Student: The target is a Roadblock/LAMTOR2 domain-containing protein from Myxococcota. Its site combines an exposed strand edge, a largely hydrophobic helix and neighbouring loops.

The target sequence is: MALSAAADGSELDVVLIADDYGMLVASSCTDLDLEMLAAITPIVSRGRAKATIKRNGEHRDLSVKSIKVLGETLHIAALGGQPSTRALGVMRSVTAARRILG

The starting minibinder, 91 residues long, is: HLDKENNTLTYDLEKIQKAFGGLSKEEFAKARKKIPKGDPASKKFLKDIKRIQKEIIDAIADPSLSVEEADKKVIRLFGEIFSLIKDFLKQ

Folding the sequences together gives this model.
């Protein structure tokens, strides 16, 4: 859907939305286990270290941007890709989240 | 988990999953739907989650912990979050 289009257009492994408590709200289509990524997302948002996700011996960078929708803090996380295309995918997902959830 | 030299934190999803055994998407969705009404049990649940998240952040930043000690503590703390979710769903 909208998140899947953002992931495809930015060559990302996945895009997801998590709430501030680490619960998955929405995601692009993927076979990845997103519940663990969702739990990590608020911690990455608050931390200062760069985040890398290791799975099956592979490393992928994770970028997180926090937004507020209707008084709730939501975290948009994008996995993989290049830094610039990942940032674009996050911004497209922020726009979609505000339209759908707001 | 931690690479303090590069200020990069690597999250090993397989280790985190082993610590807890996984929750289904349905269990996560049920917990999220159960929260919103501001009742005392929901408020305590959210407070406990936030407390544990802070403990994880503090463990990552704690200079007194070795990489191995921090890794073990973070994995245990994620396991506690998932247990809280399961316990909340039983209420």
């Amino acid at each position: 859907m909208a998140l899947s289009a953002a992931a495809d257009g930015s060559e990302l492994d996945v895009v997801l939305i998590a709430d501030d408590y680490g619960m998955l709200v929405a995601s692009s289509c993927t076979d990845l286990d997103l519940e663990m990524l969702a739990a990590i997302t608020p911690i990455v948002s608050r931390g200062r270290a760069k985040a890398t996700i290791k799975r099956n011996g592979e490393h992928r960078d994770l970028s997180v941007k926090s937004i507020k929708v209707l008084g709730e803090t939501l975290h948009i996380a994008a996995l993989g890709g290049q830094p610039s295309t990942r940032a674009l995918g996050v911004m497209r997902s922020v726009t979609a989240a505000r339209r759908i959830l707001g | 988990h931690l690479d303090k030299e590069n200020n990069t934190l690597t999250y090993d999803l397989e280790k985190i999953q082993k610590a807890f055994g996984g929750l289904s998407k349905e269990e996560f969705a049920k917990a999220r739907k159960k929260i919103p009404k501001g009742d005392p049990a929901s408020k305590k649940f959210l407070k406990d989650i936030k407390r544990i998240q802070k403990e994880i952040i503090d463990a990552i930043a704690d200079p007194s912990l070795s990489v191995e000690e921090a890794d073990k503590k973070v994995i245990r703390l994620f396991g506690e979050i998932f247990s809280l979710i399961k316990d909340f769903l039983k209420q």

Tutor: The structures and changes in binding here are all predictions, with nothing measured.

Student: In the binder, Phe20 has no steady target contact and Arg32 rests on target Met23. Does mutating phenylalanine 20 to lysine and arginine 32 to lysine strengthen binding?

Tutor: Yes, predicted binding strengthens, making this the running best. Lys20 forms a salt bridge with target Asp33 and lies against Met36, while Lys32 pairs with target Asp19 and keeps Met23. Matching these acidic residues probably helps, though neither mutation is tested alone.

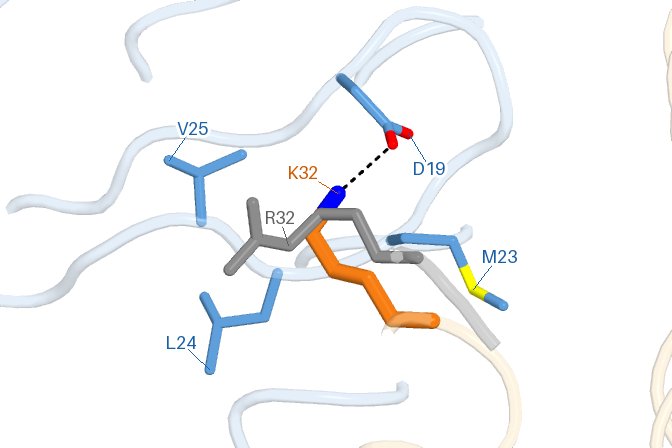
Arginine 32 to lysine near target Asp19 and Met23, with the old side chain gray, the new one orange and target residues blue. Only one of the repeated predictions is pictured each time, with dashes for its possible hydrogen bonds; the discussion ignores those that don't recur across predictions.

Student: Binder Tyr11 contacts target Ile40, Val44, Ala51 and Ile53, and binder Phe78 covers target Ala39, Ile40 and Ile43. How would tyrosine 11 to valine with phenylalanine 78 to isoleucine change the interaction?

Tutor: It is predicted to weaken it, so both are dropped. No reliable bound arrangement emerges, but losing both rings may leave this hydrophobic patch poorly covered.

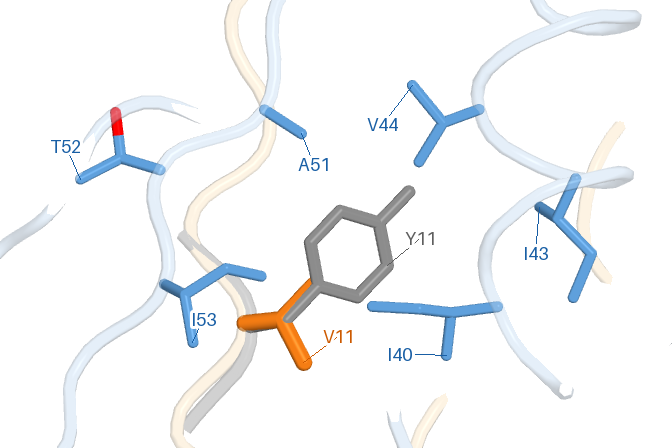
Tyrosine 11 to valine near target Ile40, Val44 and Ile53.

Student: Binder Ile49 leans on target Tyr21. Is the isoleucine 49 to tyrosine variant worse at binding than the running best?

Tutor: Yes, it is predicted to be worse, so isoleucine stays. The tyrosine hydrogen-bonds to target Tyr21's backbone, but binder Lys32 and Gln53 lose their links to target Asp19 and Arg46. The larger ring may unsettle its neighbours.

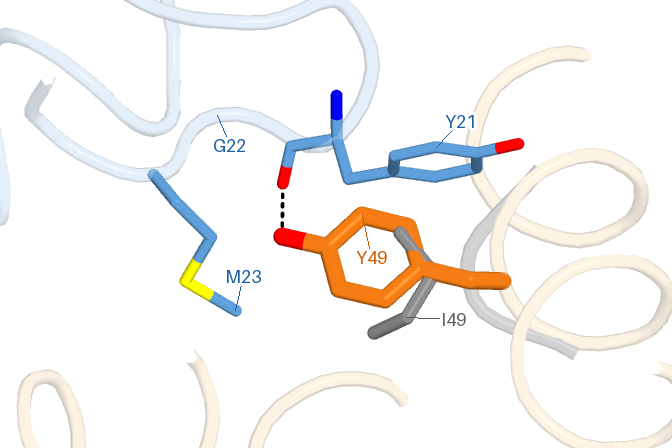
Isoleucine 49 to tyrosine near target Tyr21 and Met23.

Student: Binder Lys4 has no steady partner, while Lys25 touches target Glu35 and hydrogen-bonds to the Thr30 and Leu32 backbones. Does lysine 4 to arginine with lysine 25 to histidine strengthen binding?

Tutor: Yes, computed binding improves, and both carry forward. Arg4 also lacks a partner, His25 hydrogen-bonds to target Glu35, and binder Gln53 settles against target Arg46. Either mutation could be responsible.

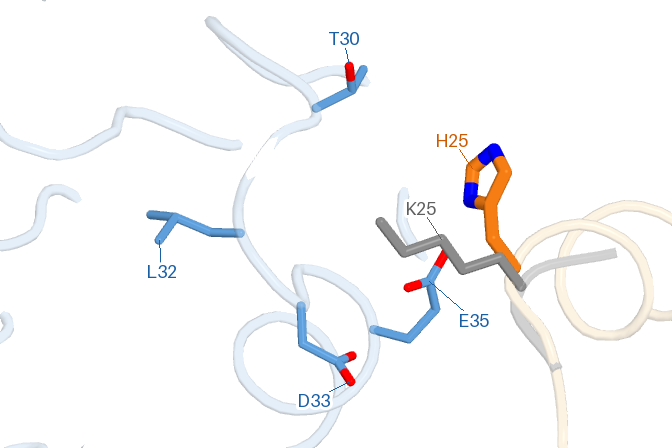
Lysine 25 to histidine near target Thr30, Leu32 and Glu35.

Student: Binder Tyr11 covers the hydrophobic patch, and Leu13 meets target Met36, Ile53 and Arg55. How would tyrosine 11 to threonine with leucine 13 to tryptophan change the interaction?

Tutor: It is expected to weaken it, so neither stays. Trp13 also reaches target Leu32, Asp33 and Leu37, but Thr11 loses target Val44 and Ala51. Extra bulk nearby apparently cannot replace the ring at 11.

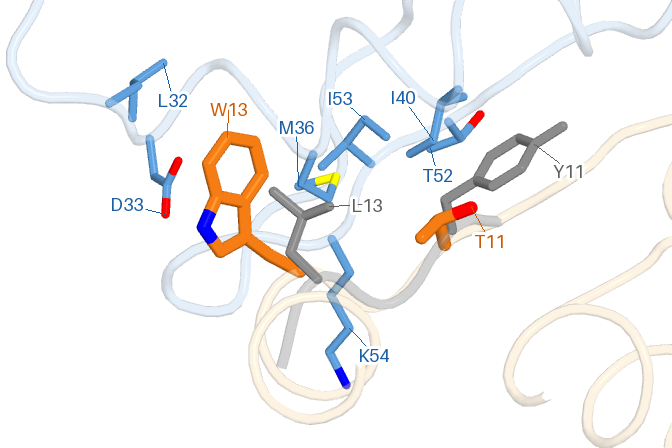
Leucine 13 to tryptophan and tyrosine 11 to threonine near target Met36, Ile40 and Ile53.

Student: Binder Leu9 pairs backbone to backbone with target Lys50 and Thr52. Is the leucine 9 to tyrosine variant worse than the running best?

Tutor: No, it is predicted to bind far better and becomes the running best. The pairing persists, while binder Gln53 and Ile57 gain contacts with target Pro42 and Gly47. Tyrosine suits strands and may steady this one, but its own contacts don't explain the gain.

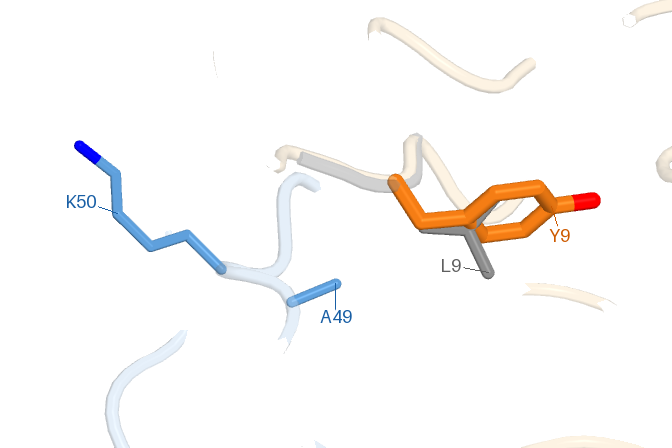
Leucine 9 to tyrosine near target Ala49 and Lys50.

Student: Binder Leu13 sits against target Met36, Ile53 and Arg55, and binder Leu46 against target Tyr21. Does leucine 13 to aspartate with leucine 46 to phenylalanine strengthen binding?

Tutor: No, predicted binding gets much weaker, and both leucines stay. Phe46 keeps the same partner, while Asp13 salt-bridges to target Arg55 but loses Ile53. Placing a charge among hydrophobic side chains probably costs more than the bridge returns.

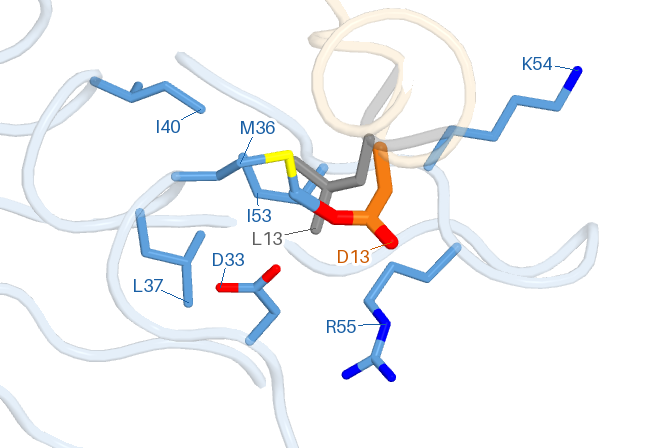
Leucine 13 to aspartate near target Met36, Ile53 and Arg55.

Student: Binder Tyr11 and Phe78 share the patch around target Ile40. How would tyrosine 11 to phenylalanine with phenylalanine 78 to leucine change the interaction?

Tutor: The prediction shows little change, so the running best stands. Phe11 keeps tyrosine's contacts, Leu78 only grazes target Ile43, and binder Phe82 picks up target Ala39. The hydroxyl at 11 and the ring at 78 both seem dispensable.

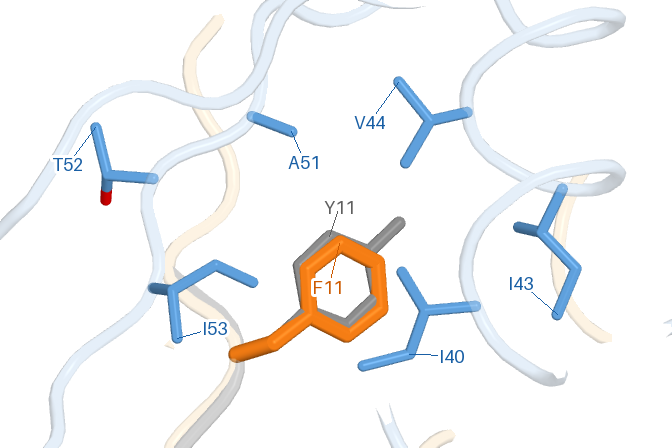
Tyrosine 11 to phenylalanine near target Ile40, Val44 and Ile53.

Student: Binder Glu14 brushes target Asn56, and binder His25 bonds to target Glu35. Is the variant with glutamate 14 to aspartate and histidine 25 to lysine worse?

Tutor: No, it is computed to be equivalent and isn't kept. Asp14 and Lys25 hydrogen-bond to the target backbone at Asn56 and Thr30, perhaps an even trade of polar contacts.

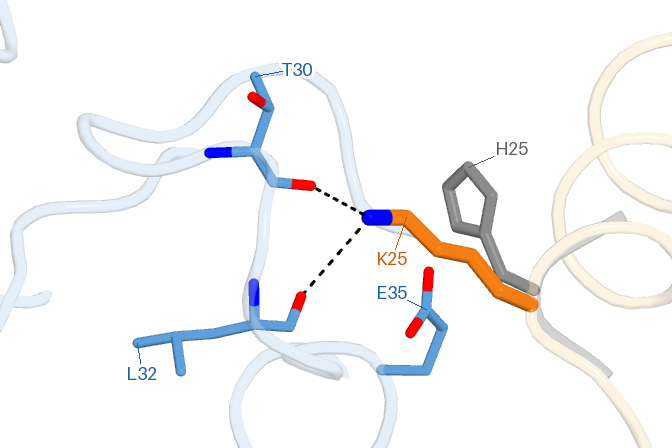
Histidine 25 to lysine near target Thr30 and Glu35.

Student: Binder His1 and Ala70 have no steady target contacts, Thr8 touches target Lys50, and His25 still meets target Glu35. Does combining histidine 1 to serine, threonine 8 to aspartate, histidine 25 to lysine and alanine 70 to isoleucine strengthen binding?

Tutor: Yes, modelled binding strengthens, and all four carry forward. Asp8 hydrogen-bonds to target Thr52, despite lying near the like charge of target Asp61. Lys25 salt-bridges to target Glu35 and bonds to Leu32's backbone. Ser1 and Ile70 find no steady partner. The polar contacts may help, but no single mutation can take the credit.

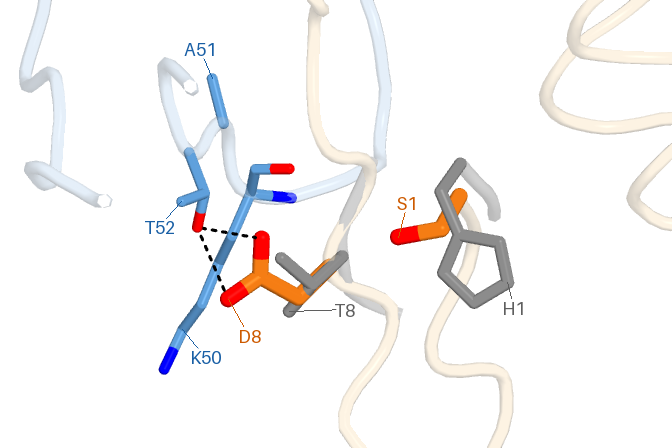
Threonine 8 to aspartate and histidine 1 to serine, with target Lys50 and Thr52.

Student: Binder Asp8 now bonds to target Thr52, and binder Lys20 pairs with target Asp33. How would aspartate 8 to threonine with lysine 20 to alanine change the interaction?

Tutor: It likely wouldn't change predicted binding, so the running best holds. Both links vanish, though Thr8 still touches target Lys50 and Ala20 target Met36. Neither link appears essential.

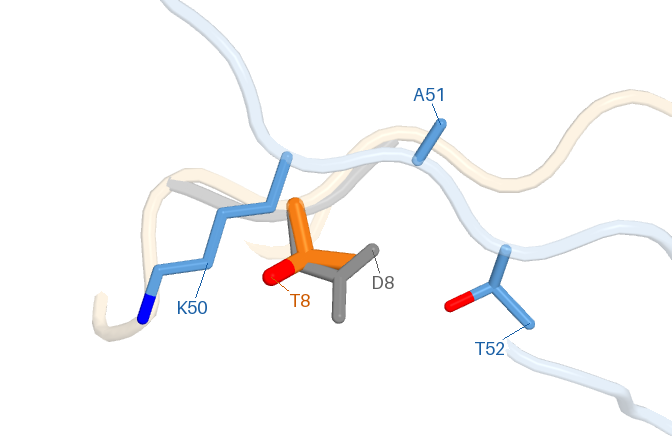
Aspartate 8 to threonine near target Lys50 and Thr52.

Student: In the binder, Phe28 touches target Glu35, Lys32 and Lys50 pair with target Asp19 and Asp20, and Ile85 skims target Met23. Is the variant with phenylalanine 28 to methionine, lysine 32 to serine, lysine 50 to histidine and isoleucine 85 to lysine worse?

Tutor: Yes, it is predicted to be worse and is set aside. Met28 keeps its partner and Lys85 engages target Gly22 and Met23, but Ser32 only brushes target Leu24, and His50 holds target Asp20 by a hydrogen bond. Losing those salt bridges may outweigh a new one between binder Asp12 and target Lys54.

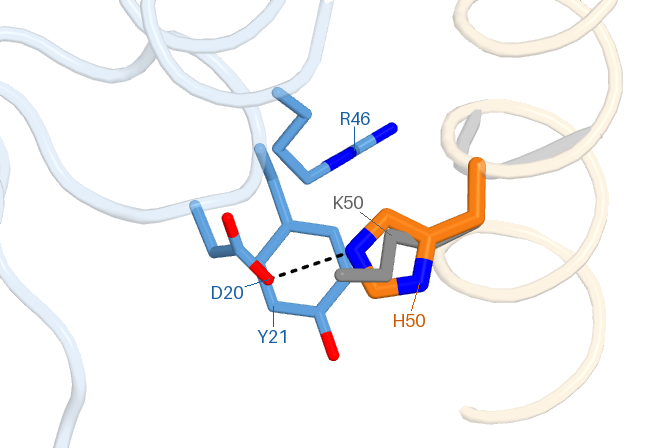
Lysine 50 to histidine near target Asp20, Tyr21 and Arg46.

Student: Binder Asp12 lightly touches target Lys54, and binder Ile49 rests on target Tyr21. Does aspartate 12 to glycine with isoleucine 49 to lysine strengthen binding?

Tutor: No, computed binding is far weaker, and neither is kept. The binder sits differently, with Lys49 reaching target Leu24 and Glu35, and Gly12 just skimming the target strand. Glycine may loosen the binder's strand, while lysine may suit the Tyr21 surface poorly.

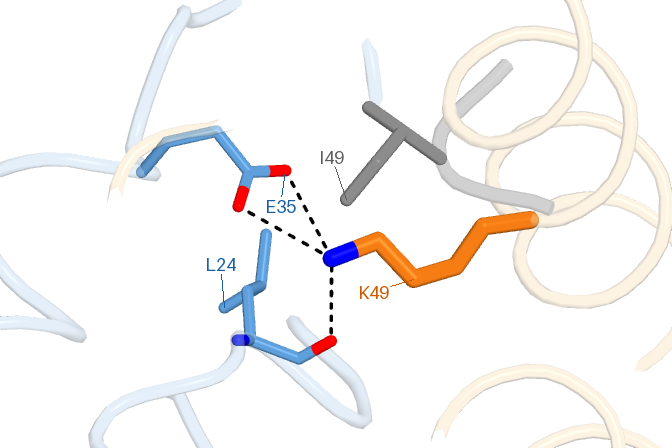
Isoleucine 49 to lysine near target Leu24 and Glu35, with the old binder overlaid on the new pose.

Student: Binder Asn6 and Ala31 graze target Lys50 and Met23, while binder Lys32 and Ile49 engage target Asp19 and Tyr21. How would asparagine 6 to tyrosine, alanine 31 to arginine, lysine 32 to leucine and isoleucine 49 to leucine change the interaction?

Tutor: They are predicted to weaken it greatly, so none stays. Tyr6 has no steady partner, and Arg31, Leu32 and Leu49 lie on target Met23, Leu24 and Tyr21. The bridge to target Asp19 disappears, as do hydrogen bonds from binder Asn7 and Asp8. These losses may contribute, but the mutations can't be separated.

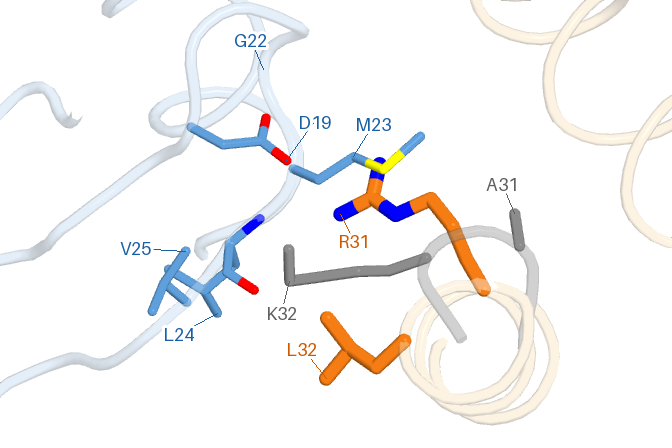
Lysine 32 to leucine and alanine 31 to arginine near target Asp19, Met23 and Leu24.

Student: Besides covering the patch, binder Tyr11 pairs with the backbone of target Thr52 and Lys54. Is the tyrosine 11 to isoleucine variant worse than the running best?

Tutor: Yes, it is modelled as far worse, so tyrosine stays. Ile11 instead touches target Ala49 and pairs with Lys50, both of which binder Asn7 loses. The strand seems to slip, suggesting that the ring anchors it in a way a smaller, branched side chain cannot.

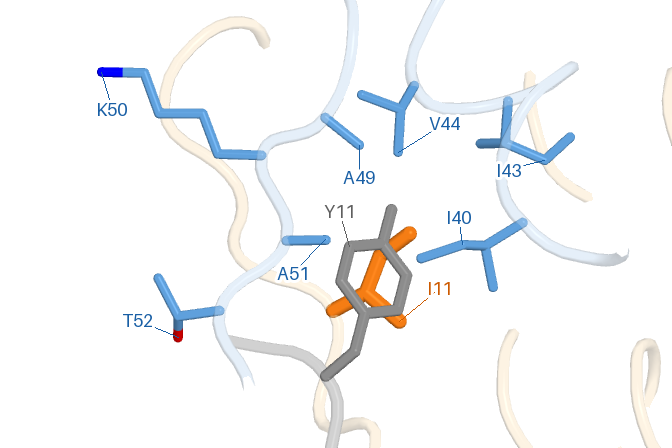
Tyrosine 11 to isoleucine near target Ile40, Ala49 and Lys50.

Student: Binder Leu46 lies against target Tyr21. Does leucine 46 to valine strengthen binding?

Tutor: No, predicted binding stays about the same, and leucine remains. Valine still reaches target Tyr21, which binder Ile35 now also touches, so a smaller hydrophobic residue seems sufficient.

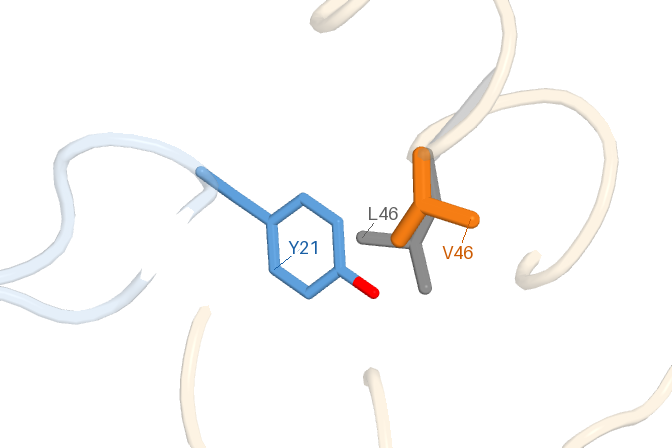
Leucine 46 to valine near target Tyr21.

Student: Binder Lys50 bridges to target Asp20 and touches Tyr21, close to the target's positive Arg46. How would lysine 50 to arginine change the interaction?

Tutor: Little change is expected, so lysine stays. Arg50 rests on target Arg46 instead of Tyr21 and keeps the bridge, probably preserving the balance of attraction and repulsion.

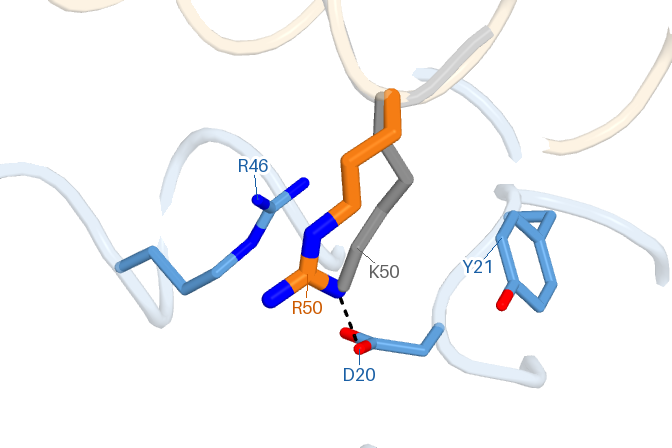
Lysine 50 to arginine near target Asp20, Tyr21 and Arg46.

Student: Binder Asn7 contacts target Arg48, Ala49 and Lys50. Binder Gln53 touches target Ile43 and hydrogen-bonds to Arg46 and the Asp20 backbone. Is the variant with asparagine 7 to glutamine and glutamine 53 to glycine worse?

Tutor: Yes, it is predicted to be far worse and is dropped. Its placement is too uncertain to read contacts. Glycine removes a bridging side chain and may destabilise the helix, though the longer residue at 7 could also matter.

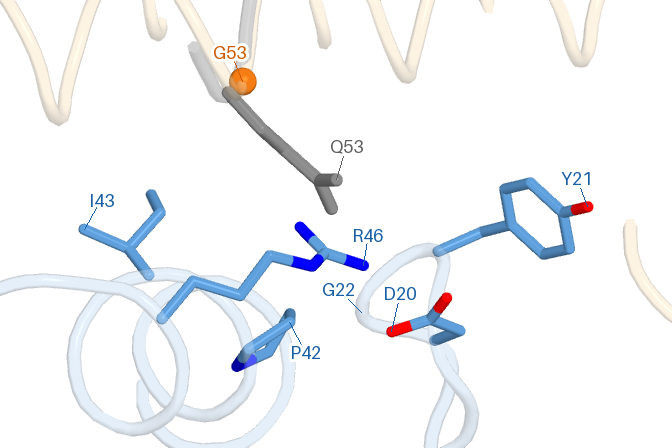
Glutamine 53 to glycine near target Asp20, Ile43 and Arg46, with the variant overlaid on the earlier pose.

Student: Which design is best overall?

Tutor: It carries Ser1, Arg4, Asp8, Tyr9, Lys20, Lys32 and Ile70, with position 25 back to lysine. It is predicted to bind far better than the start, with a confidently modelled interface.

Its sequence is: SLDRENNDYTYDLEKIQKAKGGLSKEEFAKAKKKIPKGDPASKKFLKDIKRIQKEIIDAIADPSLSVEEIDKKVIRLFGEIFSLIKDFLKQ

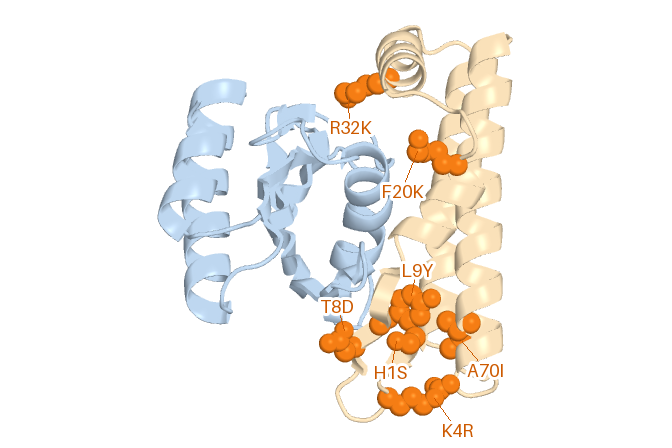
The final complex, with the target pale blue, the binder pale orange and side chains that differ from the start as orange spheres.

Student: What does this target want from a binder?

Tutor: The predictions favor a strand paired along target Lys50 to Lys54, with tyrosine at binder position 9 and an aromatic ring at 11 over target Ile40, Val44, Ala51 and Ile53. They favor leucine at 13 beside that patch and isoleucine at 49 against target Tyr21, while positions 46 and 78 tolerate somewhat smaller hydrophobic residues.

Around the edge, they favor positive residues at binder 32 and 50 facing target Asp19 and Asp20, and keeping binder Asn7 and Gln53, though this rests mostly on combined mutations. Positions 8, 20 and 25 look more forgiving. They argue against small branched residues at 11 and tyrosine at 49 and, less directly, against charge at 13 or 49 and glycine at 12 or 53.